The binding site on ZapC, a cell division protein from Idiomarina loihiensis, mixes nonpolar and charged side chains at close quarters. Its helices carry isoleucine, valine and threonine alongside glutamates, while the neighboring strand and loops add more acidic groups and an arginine. An antibody Fv has to cover this surface while compensating for the water it strips from those charges.

Target sequence: MESESHWLWLFNTESGKLSVKLSDTDVFDTPYKPSQLVNIHFNEQMMDIEDATTFQIVSETLEAYPADKMPCAPQNAALNATAWCRFGRPQMPQSWHFQKSDISEWPLERRLCELNSGFDQGLFLILDTDDEFATCLLLSEGMQLSAIKSLRQYHVIKVTLNRLLPATVDLALSAQSNWGQQLA

Starting Fv: VH: QIQLVQSGSELKKPGASVKVSCKASGYTFTDYYMQWVRQAPGQGLEWIGWINPKTGKPKYAEDFKGRFVFSLDTSVSTAYLQISSLKAEDTAVYFCARSGRWDHGKYAMDYWGQGTTVTVSS VL: DIQMTQSPSFLSASVGDRVTITCRASQDISRYLAWYQQKPGQPPKLLIRAASTLQSGVPDRFSGSGSGTDYTLTISSLQAEDVAVYYCQQYYSTPLTFGGGTKVEIK

A model of the two together, with the target as the first chain:
Amino acid sequence: MESESHWLWLFNTESGKLSVKLSDTDVFDTPYKPSQLVNIHFNEQMMDIEDATTFQIVSETLEAYPADKMPCAPQNAALNATAWCRFGRPQMPQSWHFQKSDISEWPLERRLCELNSGFDQGLFLILDTDDEFATCLLLSEGMQLSAIKSLRQYHVIKVTLNRLLPATVDLALSAQSNWGQQLA
Amino acid sequence: QIQLVQSGSELKKPGASVKVSCKASGYTFTDYYMQWVRQAPGQGLEWIGWINPKTGKPKYAEDFKGRFVFSLDTSVSTAYLQISSLKAEDTAVYFCARSGRWDHGKYAMDYWGQGTTVTVSS
Amino acid sequence: DIQMTQSPSFLSASVGDRVTITCRASQDISRYLAWYQQKPGQPPKLLIRAASTLQSGVPDRFSGSGSGTDYTLTISSLQAEDVAVYYCQQYYSTPLTFGGGTKVEIK
Repeated sequence: MESESHWLWLFNTESGKLSVKLSDTDVFDTPYKPSQLVNIHFNEQMMDIEDATTFQIVSETLEAYPADKMPCAPQNAALNATAWCRFGRPQMPQSWHFQKSDISEWPLERRLCELNSGFDQGLFLILDTDDEFATCLLLSEGMQLSAIKSLRQYHVIKVTLNRLLPATVDLALSAQSNWGQQLA
Repeated sequence: QIQLVQSGSELKKPGASVKVSCKASGYTFTDYYMQWVRQAPGQGLEWIGWINPKTGKPKYAEDFKGRFVFSLDTSVSTAYLQISSLKAEDTAVYFCARSGRWDHGKYAMDYWGQGTTVTVSS
Repeated sequence: DIQMTQSPSFLSASVGDRVTITCRASQDISRYLAWYQQKPGQPPKLLIRAASTLQSGVPDRFSGSGSGTDYTLTISSLQAEDVAVYYCQQYYSTPLTFGGGTKVEIK
């Protein structure tokens, strides 16, 4: 049964749509445009072991949170995160949209963060961090960035570490953290 | 074929320095973190730290801060571990290892160098 | 720091036996766990990442399971070439830490 429902990457060259075939009758559409993607020269392609790893870890990370604290289904976020890790075009930082924080380093175990545009504050999944930047996938349903610009759910943005805030859901779970005291 | 080739074994006296090299091939060197792990004789594995080859920024385990210095030469896809003021307890096999690209998998070490034995004795 | 406790530290089994190695983390590591095999005179080799995801080229007799703090490596039918020391490693948080190892021998 699972061998007959193996997940496949689908790319429709006419519509420019990247999707996951979950079963013969169930297709999950990603929101990414071709201009945001690389390595999309295929019609069908099996998910590889790295894709499966990303999906599983992201699903379990998000499933550890109460469902009423998450703005999205964990599986949907995990499918989009896996798609971006595999096919997402490397981004230039866009830190200008977000207010600075006092943070200068970010602990690896903090897989969620929040960003504040001054108009809105959204919950993000961190896909990658290095010593300067975080690549963040929006979990909230949408986020106003300026008077005229918004970020859609599951879209990815790259920012310097000094824009990151601890996620509110993590502060509620960890009353011992100095991060929680500083941000409350 | 992804491969990490380390420099040869070293015999040193206490107080000396050593520089172990790790040359990578078969992949884009700057896309993957380089890890350093040691194994003392008859003992288990101990994480020393990593270096981000895009920025050159290292992270060290607390016990290794100070005398252990990571560096890179990206023009030849090579990472280095330098240990100064060698002590007898630094005697070990030192491994370089590559880790994955994204945070959700980049710290599992998928390819390892052959190891470099550093022996420190009077 | 997250401490990783492996058991047993040593086991001896016959070819064909089912072998089980356990690894316990001092806190929840959310399946951010890898298993390595180190044969005598060789560097470690990654067998499993994400607690259960088998690396390419690793025989199907190896499997991983577990969640939270408790993880297991299973060899369904031990072979002579499986003589090695096995290590678990967490990559949930820094510092990255390894278990103490499990030495597997053939009777």

Residues are numbered sequentially along each chain, not by an antibody convention. All structures and binding changes came from a computational prediction of each variant's interface, not from measurement.

## Candidate 1: VL Arg49Glu

The framework mutation VL Arg49Glu ranked far worse than the starting design. The arginine had only grazed target Ile49, Glu50 and Thr53, yet with glutamate the Fv could no longer be placed reliably. Repulsion from target Glu50 may have contributed, since the mutation put a negative charge where a positive one had been.

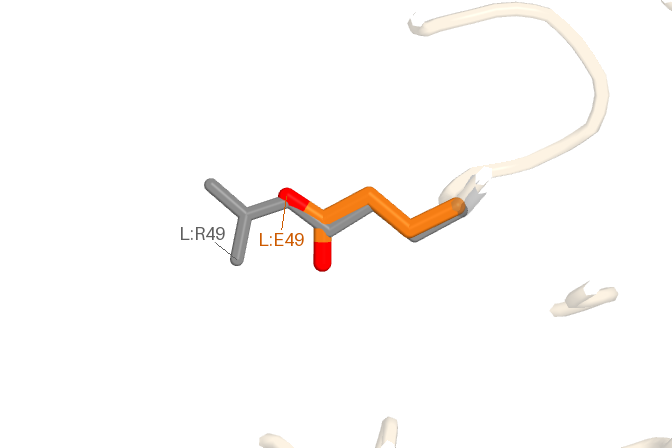
VL Arg49Glu, with the old binder laid onto the new pose, the old side chain gray and the new one orange; target residues, blue in other close-ups, are too distant to appear. Throughout, dashed lines are the polar contacts of just the one model drawn; a bond that most other predictions lack is treated as absent in the text.

## Candidate 2: VH Lys57Tyr

Predicted binding was much weaker with VH Lys57Tyr, in CDR-H2, than in the starting design. The lysine had rested against target Asp131, whereas the variant yielded no trustworthy complex. A flexible, positive side chain probably suited this acidic loop better than a rigid, neutral ring.

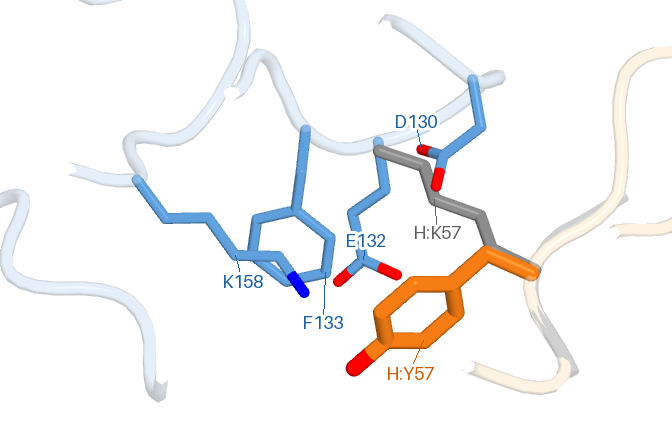
VH Lys57Tyr with target Asp130, Glu132, Phe133 and Lys158, the old binder overlaid on the new pose.

## Candidate 3: VL Arg49Gln

The calculation strongly disfavored VL Arg49Gln relative to the start. Arginine's marginal contact with the target helix gave way to an uncertain binding arrangement. Because glutamine is neutral, charge repulsion could not be the whole reason for this position's sensitivity, which the sparse original contacts left unexplained.

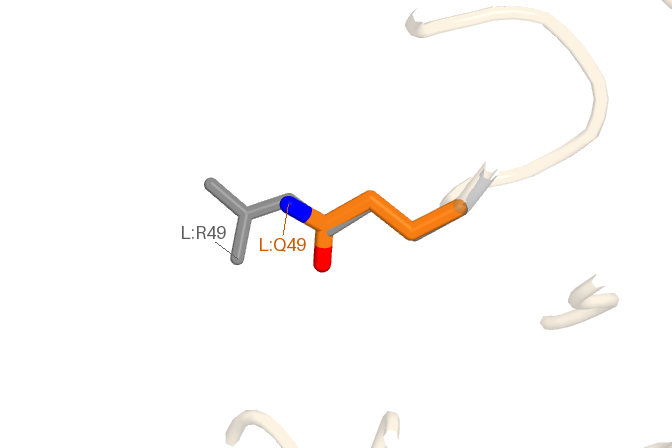
VL Arg49Gln, with the old binder superposed on the new pose and no target residue near enough to draw.

## Candidate 4: VL Arg49Tyr

With VL Arg49Tyr, predicted affinity increased over the start, making this the best design so far. Where arginine had merely brushed the helix, tyrosine formed a hydrogen bond to target Glu50. Its rigid ring plausibly held a donor at a distance and angle that the flexible arginine and the shorter glutamine did not achieve. The mutation was carried forward.

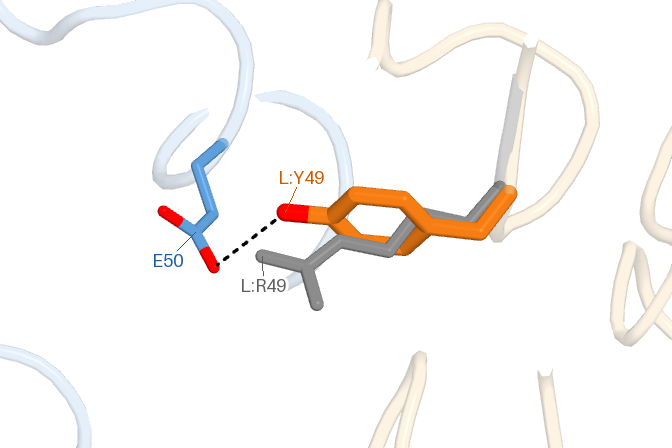
VL Arg49Tyr and target Glu50, with the old binder laid onto the new pose.

## Candidate 5: VL Arg31Leu and VL Thr53Leu

Pairing VL Arg31Leu in CDR-L1 with VL Thr53Leu in CDR-L2 left predicted binding about level with the best design so far, and neither was kept. VL Arg31 had contacted target Ile57 and formed a salt bridge with Glu60; leucine lost the bridge and lay against target Gln56 and Ile57. At VL position 53, a hydrogen bond to target Thr53 was exchanged for packing against target Ile49, Glu50 and Thr53.

Elsewhere, VH Trp102 gained contact with target Trp84 and a hydrogen bond to the target Leu127 backbone, and VL Tyr92 packed against target Arg111. These gains may have offset the lost polar interactions.

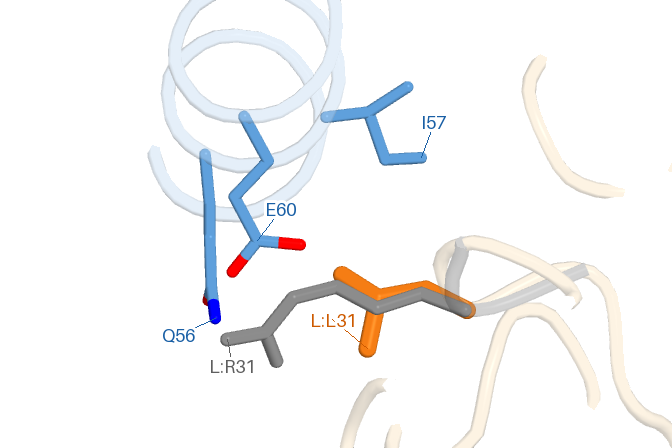
VL Arg31Leu beside target Gln56, Ile57 and Glu60.

## Candidate 6: VH Tyr33Gly and VL Thr53Glu

The combination of VH Tyr33Gly, in CDR-H1, and VL Thr53Glu ranked far below the best design so far. The tyrosine had leaned on target Asp130 and hydrogen-bonded to the backbone of Asp131, while the threonine had hydrogen-bonded to target Thr53. No dependable pose emerged for the variant. Glycine removed an entire aromatic side chain and glutamate added negative charge facing an acidic site, so either could have been responsible.

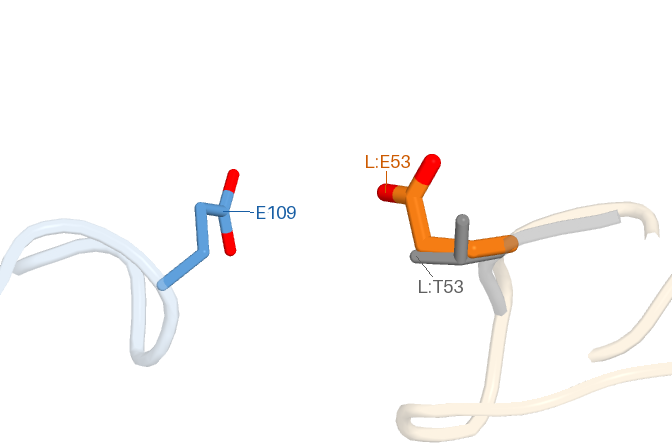
VL Thr53Glu and target Glu109, with the old binder overlaid on the new pose.

## Candidate 7: VL Tyr49His and VL Ser93His

Predicted affinity decreased sharply when VL Tyr49His and the CDR-L3 mutation VL Ser93His were made together. The tyrosine had supplied the hydrogen bond to target Glu50, and the serine had sat against target Glu109. Histidine may have been too short at the first position or too bulky at the second, but the new complex was too uncertain to show either.

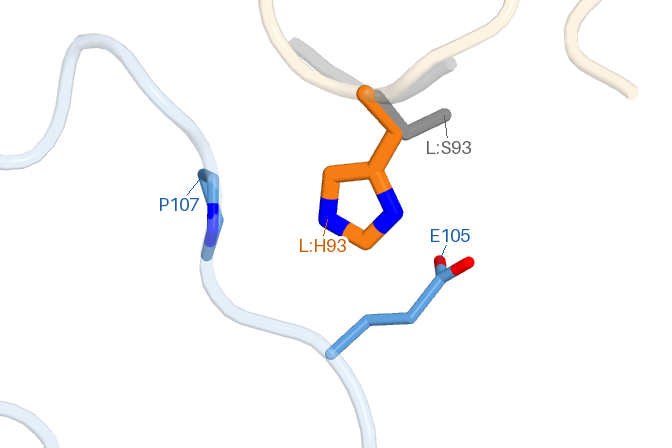
VL Ser93His with target Glu105 and Pro107, the old binder superposed on the new pose.

## Candidate 8: VH Asn52Ile

VH Asn52Ile, in CDR-H2, was heavily disfavored against the best design so far. Asparagine had both packed against target Asp131 and hydrogen-bonded to it, and its replacement left the Fv without a convincing placement. Isoleucine is similar in size but branched and nonpolar, which suggested that this carboxylate needed a hydrogen-bond donor beside it.

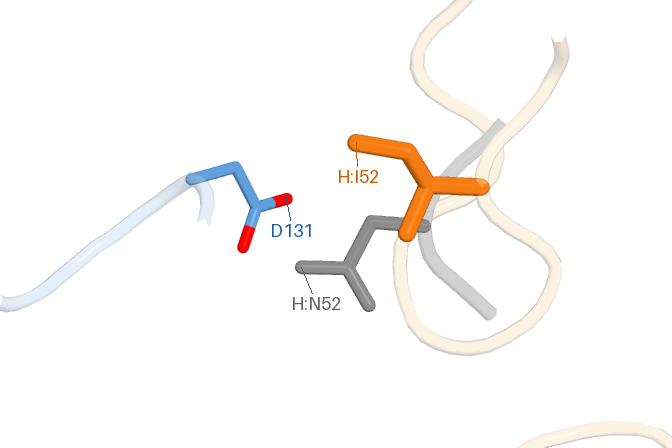
VH Asn52Ile next to target Asp131.

## Candidate 9: VH His104Phe and VL Thr53Ile

Combining VH His104Phe, in CDR-H3, with VL Thr53Ile made predicted binding much stronger, and both mutations entered the best design so far. Histidine had touched target Thr54 and Ile57; phenylalanine kept those contacts and extended them to Val58 and Cys85. The new VL isoleucine gave up threonine's hydrogen bond to target Thr53 and instead nestled against target Ile49, Glu50 and Thr53. VH Trp102 also gained contact with target Thr53, while VH Tyr33 lost its packing against target Asp130.

Both mutations put nonpolar side chains on the helical surface, where they were probably cheaper to bury than polar ones. Neither was tested alone, so the gain belonged to the pair.

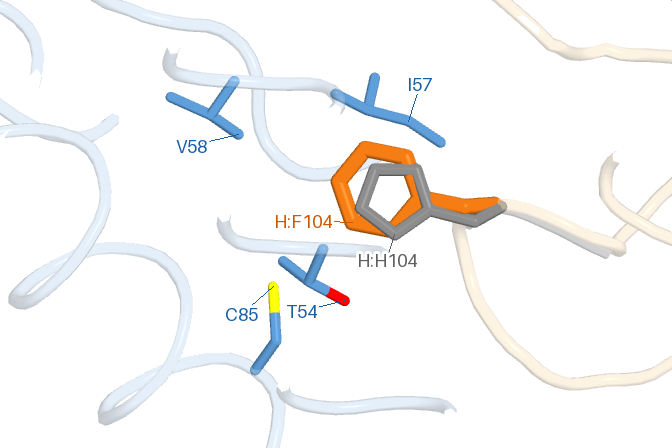
VH His104Phe among target Thr54, Ile57, Val58 and Cys85.

## Candidate 10: VH Trp102Phe and VH Phe104His

A candidate carrying the CDR-H3 mutations VH Trp102Phe and VH Phe104His ranked far worse than the best design so far. Tryptophan had covered target Glu50 and Thr53, and VH Phe104 had covered target Thr54, Ile57, Val58 and Cys85. The variant's contacts could not be assigned with confidence. A smaller ring at one position and a more polar ring at the other may have loosened the loop's hold on the helices, although their effects were not separable.

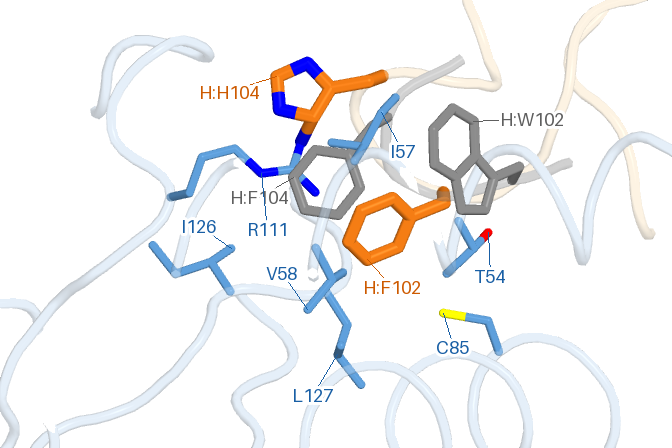
VH Trp102Phe and VH Phe104His with target Thr54, Ile57, Val58, Cys85, Arg111, Ile126 and Leu127, the old binder laid onto the new pose.

## Candidate 11: VH Asp103Leu

The calculation favored VH Asp103Leu, in CDR-H3, and it was added to the best design so far. Aspartate had pressed against target Asp128, placing like charges close together. Leucine preserved the contact without the charge, and VH Arg101 gained a salt bridge to target Glu50. Relief of repulsion was the likely benefit, perhaps helped by the new bridge.

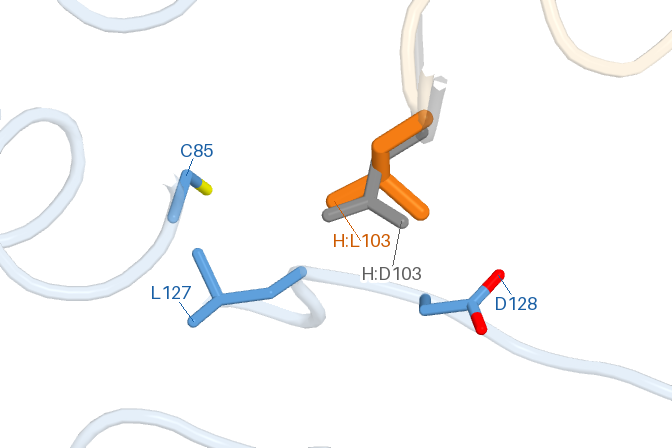
VH Asp103Leu near target Cys85, Leu127 and Asp128.

## Candidate 12: VL Tyr32Lys

VL Tyr32Lys, in CDR-L1, caused a large decrease in predicted affinity. Tyrosine had packed against target Ile57 and Arg111 and hydrogen-bonded to the latter, whereas lysine produced no reliable binding mode. It lacked the ring's broad surface and would have brought positive charge toward target Arg111, so the site's overall acidity was apparently a poor guide here.

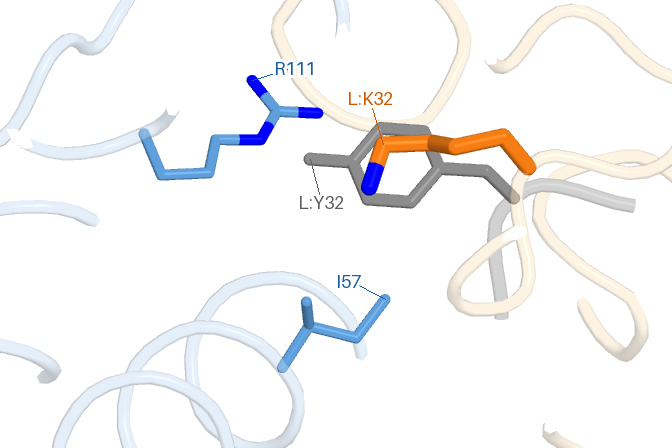
VL Tyr32Lys beside target Ile57 and Arg111.

## Candidate 13: VH Trp102His

Predicted binding was weaker with VH Trp102His than in the best design so far. Tryptophan had lain across target Glu50 and Thr53; histidine stayed against Glu50 and hydrogen-bonded to it, but no longer packed against Thr53. VL Ser52 gained a hydrogen bond to target Thr53. However, VH Arg101 lost its salt bridge to target Glu50, VH Phe104 lost contact with target Cys85, and VL Ile53 drew away from target Ile49. The new hydrogen bonds seemingly did not repay these losses.

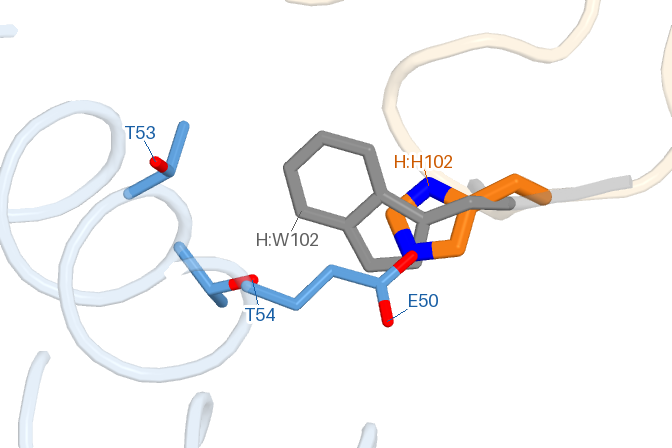
VH Trp102His with target Glu50, Thr53 and Thr54.

## Candidate 14: VH Trp102His and VL Ser93Phe

Together, VH Trp102His and VL Ser93Phe ranked far worse than the best design so far. The Fv shifted on the target. In place of tryptophan's contacts with target Glu50 and Thr53, histidine hydrogen-bonded to target Thr54 and packed against it and Cys85. Phenylalanine met target Pro107, whereas serine had met Glu109.

VH Lys57 gained a salt bridge to target Glu132, and VH Leu103 gained packing and a backbone hydrogen bond with target Arg111, but VH Tyr33 and VH Asn52 lost their hydrogen bonds to target Asp131. Since VH Trp102His alone had cost less, the bulky ring at VL position 93 probably caused the additional loss in this setting.

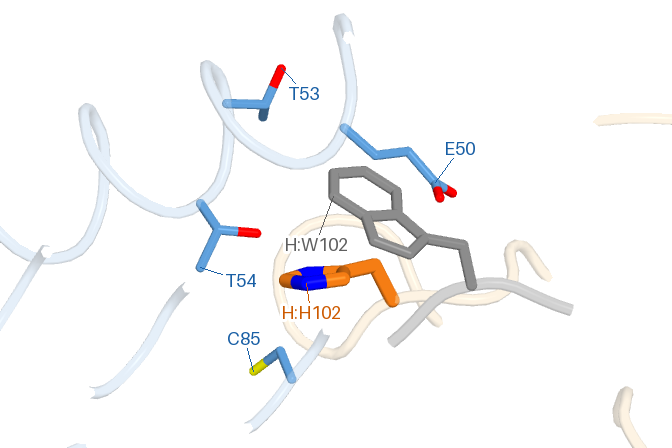
VH Trp102His with target Glu50, Thr53, Thr54 and Cys85.

## The resulting design

Candidate 11 was the best overall and ranked far better than the start, with a confidently predicted interface. It carried VH Asp103Leu, VH His104Phe, VL Arg49Tyr and VL Thr53Ile.

Final Fv: VH: QIQLVQSGSELKKPGASVKVSCKASGYTFTDYYMQWVRQAPGQGLEWIGWINPKTGKPKYAEDFKGRFVFSLDTSVSTAYLQISSLKAEDTAVYFCARSGRWLFGKYAMDYWGQGTTVTVSS VL: DIQMTQSPSFLSASVGDRVTITCRASQDISRYLAWYQQKPGQPPKLLIYAASILQSGVPDRFSGSGSGTDYTLTISSLQAEDVAVYYCQQYYSTPLTFGGGTKVEIK

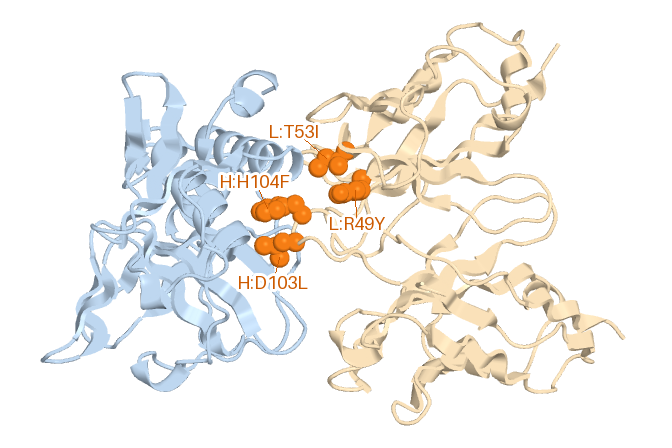
The whole final complex, with the target pale blue, the binder pale orange and the side chains that differ from the start as orange spheres.

On ZapC's helical face, the predictions favored aromatic and nonpolar side chains: tryptophan at VH 102 and, as a pair, phenylalanine at VH 104 and isoleucine at VL 53. Beside target Asp128, they preferred neutral leucine to aspartate at VH 103. They also favored well-placed hydrogen-bonding groups, with VL Tyr49 facing target Glu50, VH Asn52 facing target Asp131 and VL Tyr32 facing target Arg111. The top-ranked model retained VH Tyr33 and VH Lys57 at the acidic loop, with salt bridges from VH Arg101, VH Lys106 and VL Arg31 to target Glu50, Asp128 and Glu60, respectively.

The calculation disfavored acidic residues beside the target's carboxylates, lysine beside its Arg111, and replacement of the polar partners of its Asp131. It also disfavored shrinking VH Trp102 to histidine and, at least alongside that mutation, adding bulk at VL 93.